User: What is the target, and where does the binder sit?

Model: It is a Corynebacterium protein containing an adenine-specific DNA methylase domain. The binder, a nanobody, sits against a largely helical surface and the nearby loops.

User: Here is the target: MSFDTLQQEQARLARLYQETADKMRGQRDGVVVTPVEIVDFQIRAIKNQLATMGKTLADPDVRIIDPFGGTGIYTARLLQTSGLTPLQTTELYHFRLLVLELDETAALMAEVNLRTVHRQLTGVNPVKRVVHRVDTFTLTDEDIDRLFQEGWE

And the starting nanobody: EVQLVESGGGLVRAGGSLRLSCAASLRSSNLYPDIMGWFRQDPGKEREFVAAILVSTDSTSYPDSVKGRFTISKDNARNAVYLQMNNLKPEDTAVYYCAVLVYDEEEDRFYQYWGQGTQVTVSS

Modelled complex:
């Protein structure tokens, strides 16, 4: 599956989420989907920051927390553009990745999206859920450490 | 391609200890265990995660229910994973399953395998 095809499917899922969220909430101002161009700019900034520290996403002391995950587009794109091998992708996904999203519909879509990306990059579904329905602002450091331990299937 | 054999289960009194072992038989030299772990299941209940270890770095993961009491470890030479269970409680009674995520270097693909389980019974 081509990179462009996967990006198109992620955009389709994001539009469906926005439509569903608006319908479920009865509001006009549902969740705003971040354009992919803004996502790519943010990813370049993160990679540049890591590079100034002599690190990459492959380093075992680099943890990725997406505290406002939405439908998972940012984290999905980060994985797709990481340049990691399948072994490195699996390691990051299972041990060093956490996505936080309180909205039920967005969280479900994010998990589906991220599982699809992991499967595309490694050939297998992950054996751990990485999206957690929590209020980011209520979490302690101990809560975060606990969340990294949860979700194994 | 891969067979998992669990051992070490049995009957123990509350407060006791058991050590479970799981050996992976790899039929090809291009197969590498990547993530190894333990799950448990009571009849009629959903399977519960117990422990996982990343073979390359020894990074481990545990739920709160076993943290501090259970320790996962590995032996790369034997492609084996162990679960040391201390201070066992009646609620730890279950069938314990070994699971492994194996990387196939030739196919550049991962495969998941499960053992057949070993019974752990903790009496009060």
């Amino acid at each position: 599956m081509s990179f462009d095809t996967l990006q198109q499917e992620q955009a389709r899922l994001a539009r469906l989420y926005q439509e569903t969220a608006d319908k479920m909430r009865g509001q006009r101002d549902g969740v705003v989907v971040t354009p992919v161009e803004i996502v790519d700019f943010q990813i370049r900034a993160i990679k540049n920051q890591l590079a100034t520290m002599g690190k990459t996403l492959a380093d075992p002391d680099v943890r990725i927390i997406d505290p406002f995950g939405g439908t998972g587009i940012y984290t999905a794109r980060l994985l797709q553009t990481s340049g990691l091998t399948p072994l490195q992708t699996t390691e990051l996904y299972h041990f060093r990745l956490l996505v936080l999203e309180l909205d039920e519909t967005a969280a479900l879509m994010a998990e589906v999206n991220l599982r699809t990306v992991h499967r595309q990059l490694t050939g297998v579904n992950p054996v751990k859920r990485v999206v957690h329905r929590v209020d980011t602002f209520t979490l302690t450091d101990e809560d975060i450490d606990r969340l990294f331990q949860e979700g194994w299937e | 391609e891969v067979q998992l054999v669990e051992s070490g289960g049995g009957l123990v009194r509350a407060g006791g200890s058991l050590r479970l072992s799981c050996a992976a038989s790899l039929r090809s030299s291009n197969l590498y265990p990547d993530i190894m772990g333990w799950f448990r299941q009571d009849p009629g209940k959903e399977r519960e995660f117990v422990a996982a270890i990343l073979v390359s770095t020894d990074s481990t993961s545990y739920p709160d229910s076993v943290k501090g009491r259970f320790t996962i470890s590995k032996d790369n030479a034997r492609n084996a994973v162990y679960l040391q269970m201390n201070n066992l409680k009646p609620e730890d009674t279950a069938v314990y399953y070994c699971a492994v995520l194996v990387y196939d270097e030739e196919e550049d693909r991962f495969y998941q395998y499960w053992g057949q389980g070993t019974q752990v019974t903790v009496s009060s």

How should I read your answers?

Model: All structures and binding effects here are computed, and none is measured. Numbering runs sequentially along each chain, with no antibody scheme. Every change is in the nanobody, and each variant is compared with the reference, the best design so far.

User: What about isoleucine in place of Leu54, glycine in place of Ser59 and methionine in place of Leu101?

Model: The variant ranks worse and has no reliable pose. In the reference, CDR2's Leu54 and Ser59 both lie against target Phe95, with Leu54 also reaching target Glu91, while Leu101 makes little contact. Disturbing the cover over that aromatic ring may be costly.

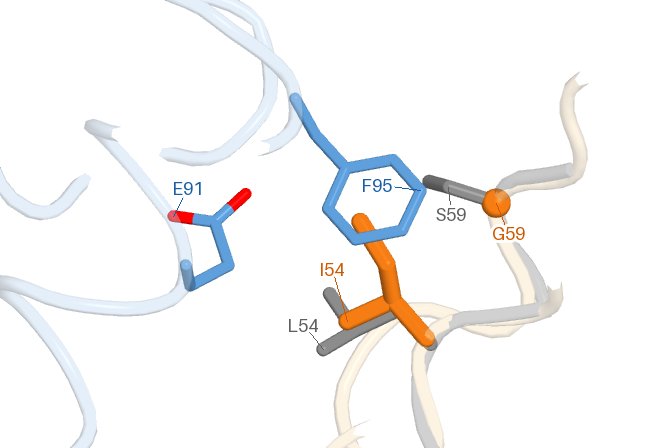
Isoleucine 54 and glycine 59 on the earlier pose near target Glu91 and Phe95, with old side chains gray, new ones orange and target residues blue. Only one of the repeated predictions is pictured each time, with dashes for its possible hydrogen bonds; the text goes by what most predictions agree on, which may be fewer bonds.

User: And arginine in place of Tyr32, aspartate in place of Glu106 and valine in place of Phe110?

Model: Together they are predicted to strengthen binding greatly, and this becomes the reference. In CDR3, Val110 gives up phenylalanine's contact with target Leu87, keeps Pro86, Thr90, Thr122 and Val124, and gains a backbone-to-backbone hydrogen bond with Thr122. A smaller side chain may let the backbones meet. Arg32 only grazes the target and Asp106 makes no steady contact, though no change is isolated.

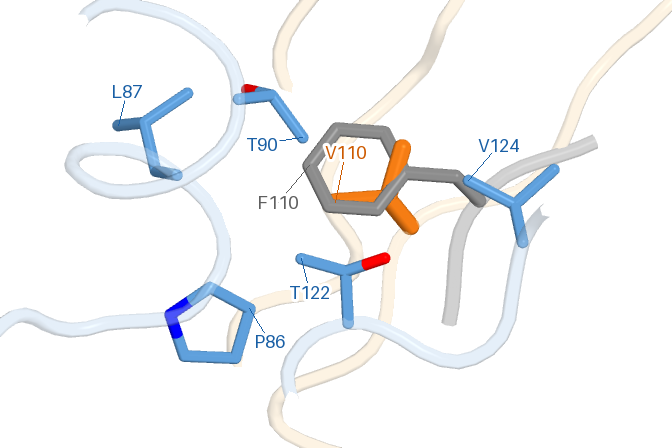
Valine in place of Phe110, with target Pro86, Leu87, Thr90, Thr122 and Val124.

User: Valine in place of Ala52, tryptophan in place of Asp108 and lysine in place of Val110?

Model: That is computed to be highly unfavorable, with no dependable pose. Ala52 sat against target Trp152, and Asp108 against target Pro86. Added bulk could crowd either spot, and lysine brings charge to Val110's largely nonpolar patch.

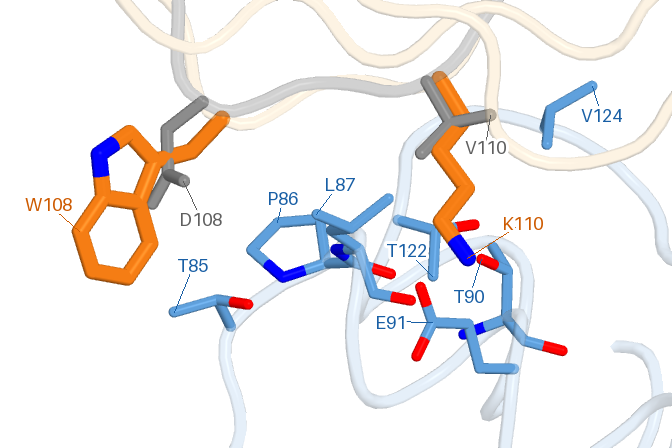
Lysine 110 and tryptophan 108 on the earlier pose, near target Pro86, Thr122 and Val124.

User: Threonine in place of Ser59, phenylalanine in place of Tyr103 and serine in place of Val110?

Model: The variant ranks far worse and cannot be placed with confidence. Tyr103, which lay on target Pro86 and Leu87, loses its hydroxyl, and threonine adds a branch beside target Phe95. Serine probably replaces valine's nonpolar packing poorly.

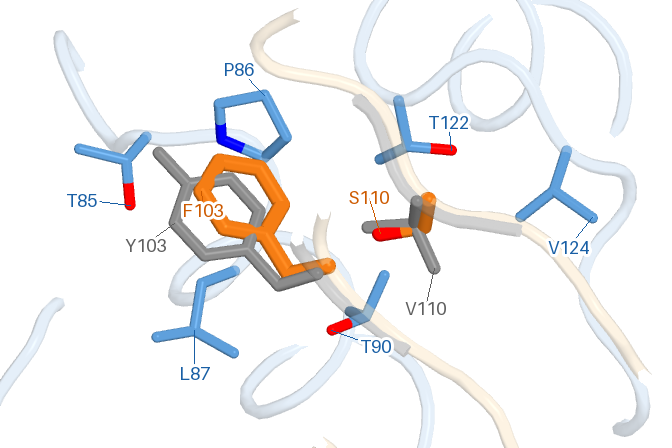
Serine 110 and phenylalanine 103 on the earlier pose, near target Pro86, Leu87 and Val124.

User: Isoleucine in place of Leu101, glutamate in place of Asp108 and lysine in place of Arg109?

Model: These CDR3 changes are predicted to destabilize the complex severely, leaving its pose uncertain. Arg109 donated a hydrogen bond to the backbone of target Gly123, which the shorter lysine may not reproduce, and glutamate lengthens the side chain at target Pro86.

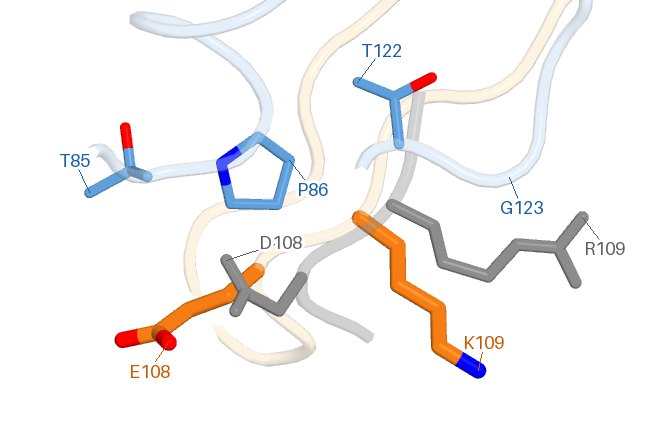
Lysine 109 and glutamate 108, with target Thr85, Pro86, Thr122 and Gly123.

User: Serine in place of Ile53, alone?

Model: It is predicted to impair binding sharply, and no convincing pose emerges. Ile53 only brushed target Phe95, so contacts don't explain this. Its side chain may support CDR2 from within.

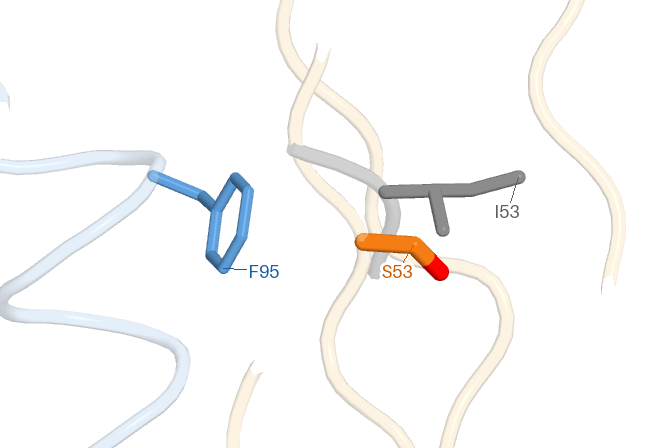
Serine in place of Ile53, with target Phe95.

User: Arginine in place of Ser59?

Model: This is computed to be favorable and is carried forward. Arg59 still lies on target Phe95 and adds a hydrogen bond to the backbone of target Pro60. Its reach seems to outweigh the like charge of target Arg96 nearby. Binder Ser61 also takes over from Lys67 in bonding to target Gln149.

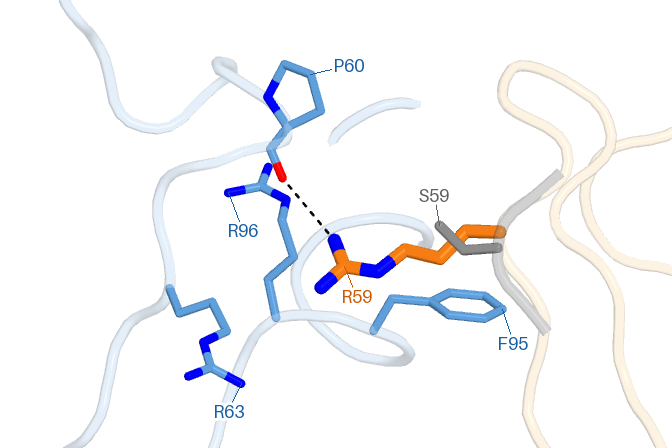
Arginine in place of Ser59, with target Pro60, Arg63, Phe95 and Arg96.

User: Phenylalanine in place of Asp34, valine in place of Ile53 and phenylalanine in place of Asp108?

Model: The set ranks much worse, without a trustworthy pose. CDR1's Asp34 touched target Leu87 and hydrogen-bonded to target Thr90, a bond phenylalanine's ring cannot make. Crowding at target Pro86 or a smaller residue 53 could also contribute.

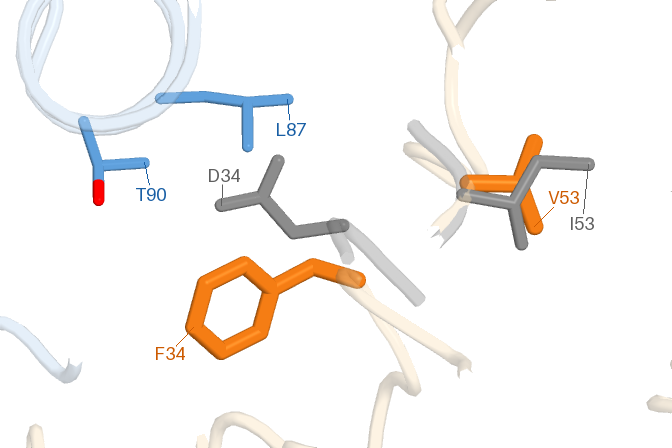
Phenylalanine 34 and valine 53, with target Leu87 and Thr90.

User: Valine in place of Ile53, methionine in place of Leu54 and arginine in place of Tyr103?

Model: Binding is predicted to weaken greatly, and the placement is unresolved. Flexible side chains replace the leucine on target Phe95 and the ring on target Pro86 and Leu87, perhaps fitting those nonpolar surfaces less well.

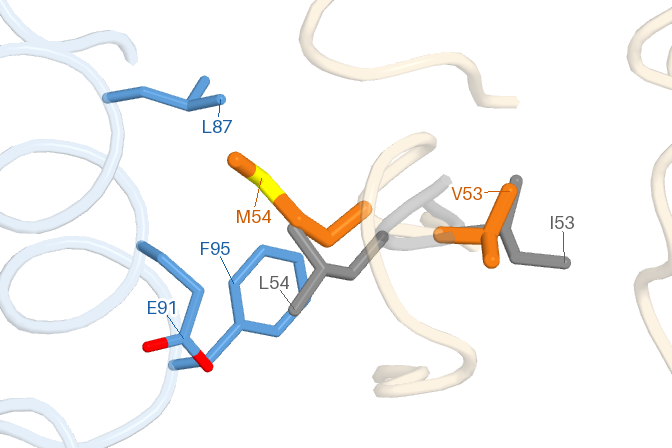
Methionine 54 and valine 53, with target Leu87, Glu91 and Phe95.

User: Leucine in place of Ile53, glycine in place of Leu54 and isoleucine in place of Leu101?

Model: This ranks far worse. Gly54 loses target Glu91 and scarcely meets Phe95, while Ile101 lacks leucine's packing on target Val127. Binder Ile35 also shifts from target Trp152 toward Thr90. The thinner hydrophobic contact is a likely cause.

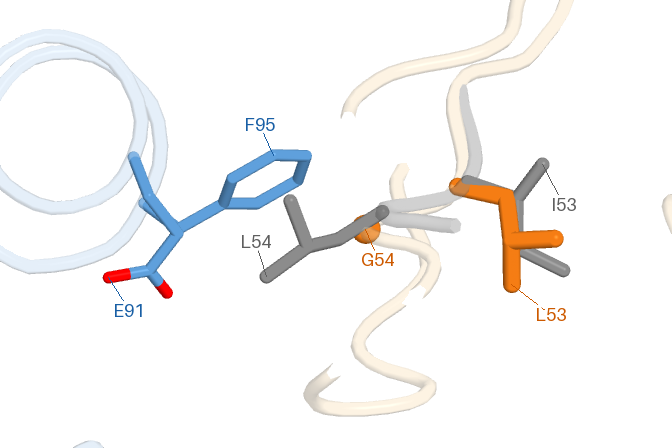
Glycine 54 and leucine 53, with target Glu91 and Phe95.

User: Serine in place of Asp34, asparagine in place of Asp108 and leucine in place of Gln112?

Model: The combination is predicted to stabilize the complex and becomes the reference. Leu112 packs against target Val127, which glutamine only skimmed, and Asn108 stays on target Pro86. Ser34 loses the hydrogen bond to target Thr90 but removes a negative charge near target Glu91. Better packing and less repulsion may both help.

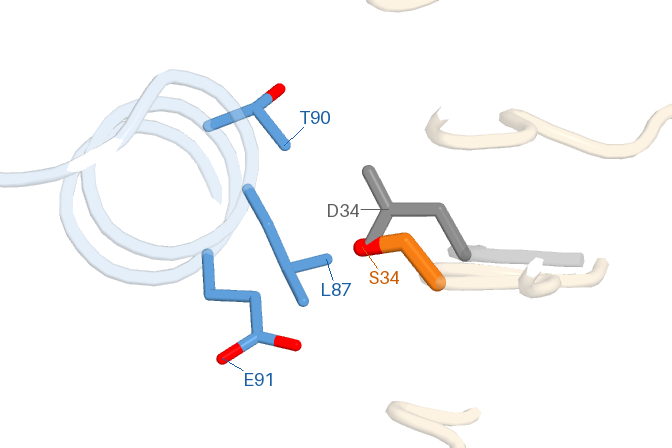
Serine in place of Asp34, with target Leu87, Thr90 and Glu91.

User: Alanine in place of Ser34, aspartate in place of Asn108 and phenylalanine in place of Val110?

Model: These are computed to be very unfavorable, and the pose is in doubt. Ser34 made only light contact, and the other two changes restore starting residues beside target Pro86. Phenylalanine may obstruct the backbone bond to target Thr122, which it lacked originally.

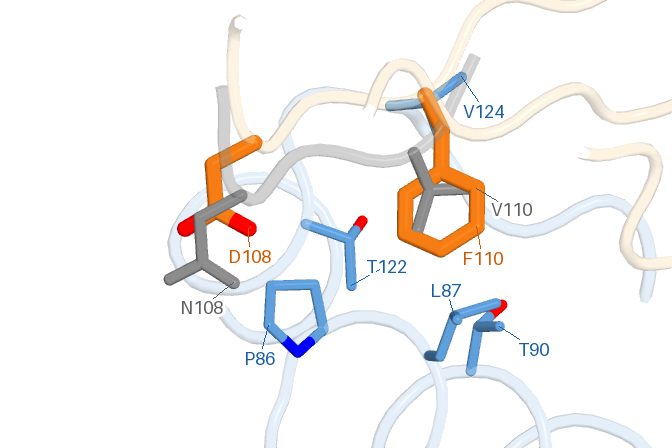
Phenylalanine 110 and aspartate 108, with target Pro86, Thr122 and Val124.

User: Leucine in place of Ile53, aspartate in place of Ser61 and asparagine in place of Tyr103?

Model: They are predicted to impair binding substantially. Asp61 keeps serine's hydrogen bond to target Trp152, but both it and binder Tyr62 lose theirs to target Gln149. Unlike serine, charged aspartate cannot donate to a backbone carbonyl. Asn103 retains target Leu87 but loses Pro86.

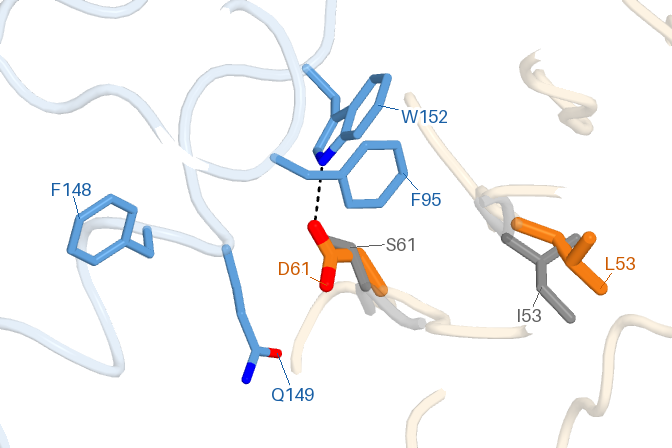
Aspartate 61 and leucine 53, with target Phe95, Phe148, Gln149 and Trp152.

User: Glycine in place of Val110?

Model: It ranks worse. The backbone bond to target Thr122 survives, but packing on target Pro86, Thr122 and Val124 disappears. Valine's side chain therefore seems to contribute in its own right.

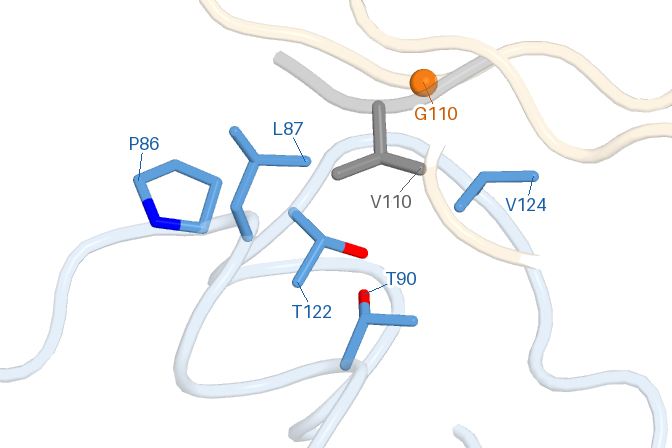
Glycine in place of Val110, with target Pro86, Thr122 and Val124.

User: Glycine in place of Ile35, isoleucine in place of Leu54 and asparagine in place of Ser56?

Model: The complex is predicted to be strongly destabilized, with no settled pose. Ile35 bridged target His94, Phe95 and Trp152, so glycine probably leaves a hole among those rings. Leu54 also covered Phe95, whereas Ser56 hardly reached the target.

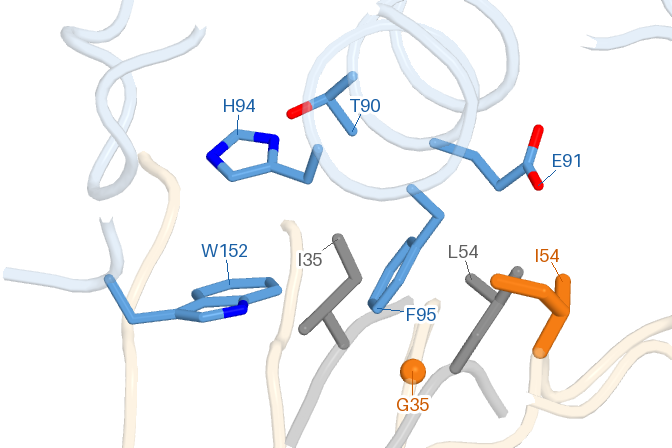
Isoleucine 54 and glycine 35, with target Glu91, His94, Phe95 and Trp152.

User: Threonine in place of Arg59, glycine in place of Ser61 and alanine in place of Val110?

Model: This ranks far worse and yields no credible pose. Glycine removes the hydroxyl that bonded to target Gln149 and Trp152, and the other changes shorten side chains on target Phe95 and Val124. Any of these losses could matter.

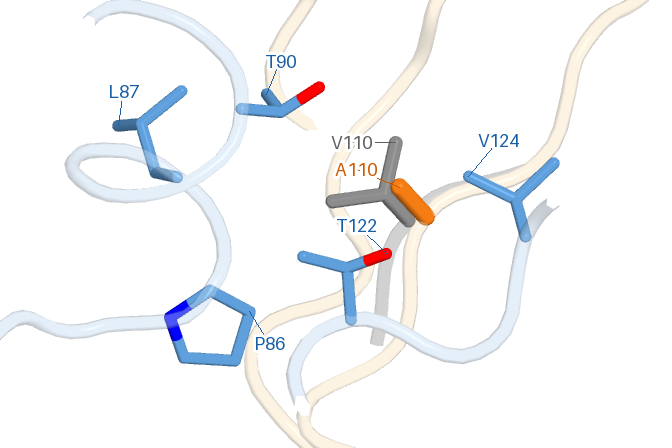
Alanine in place of Val110 on the earlier pose, near target Pro86, Thr122 and Val124.

User: Which design is best overall?

Model: The one carrying Arg32, Ser34, Arg59, Asp106, Asn108, Val110 and Leu112. It ranks far better than the start and has a confidently predicted interface.

Its sequence is: EVQLVESGGGLVRAGGSLRLSCAASLRSSNLRPSIMGWFRQDPGKEREFVAAILVSTDRTSYPDSVKGRFTISKDNARNAVYLQMNNLKPEDTAVYYCAVLVYDEDENRVYLYWGQGTQVTVSS

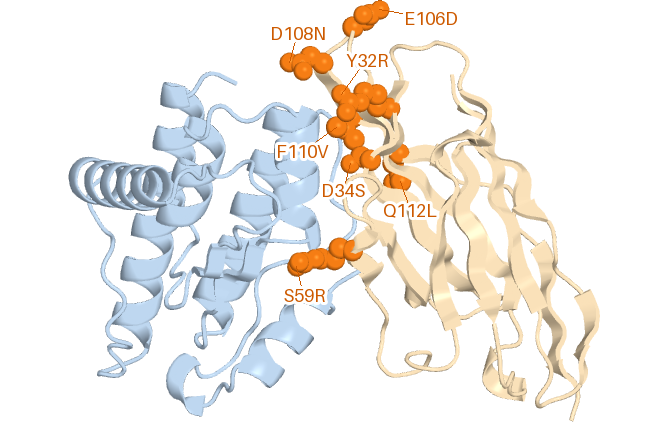
The final complex, with the target pale blue, the binder pale orange and side chains that differ from the start as orange spheres.

User: What does this target want from a binder?

Model: The predictions favor nonpolar cover for target His94, Phe95 and Trp152, supplied by binder Ile35, Phe49, Ala52 and Leu54. They also favor Arg59's long side chain on Phe95, although its bond to target Pro60 does not persist. Binder Ser61 offers a small hydroxyl to target Gln149 and Trp152.

In CDR3, they favor Tyr103's ring on target Pro86 and Leu87, Leu112 on target Val127, and a compact hydrophobic Val110 that packs on target Val124 while its backbone pairs with target Thr122.

They argue against serine at binder position 53 and glycine at 110. More tentatively, since these changes came in groups, they disfavor bulk or charge at 110, aspartate at 61, aromatic rings at 34 or 108, and glycine at 35 or 54.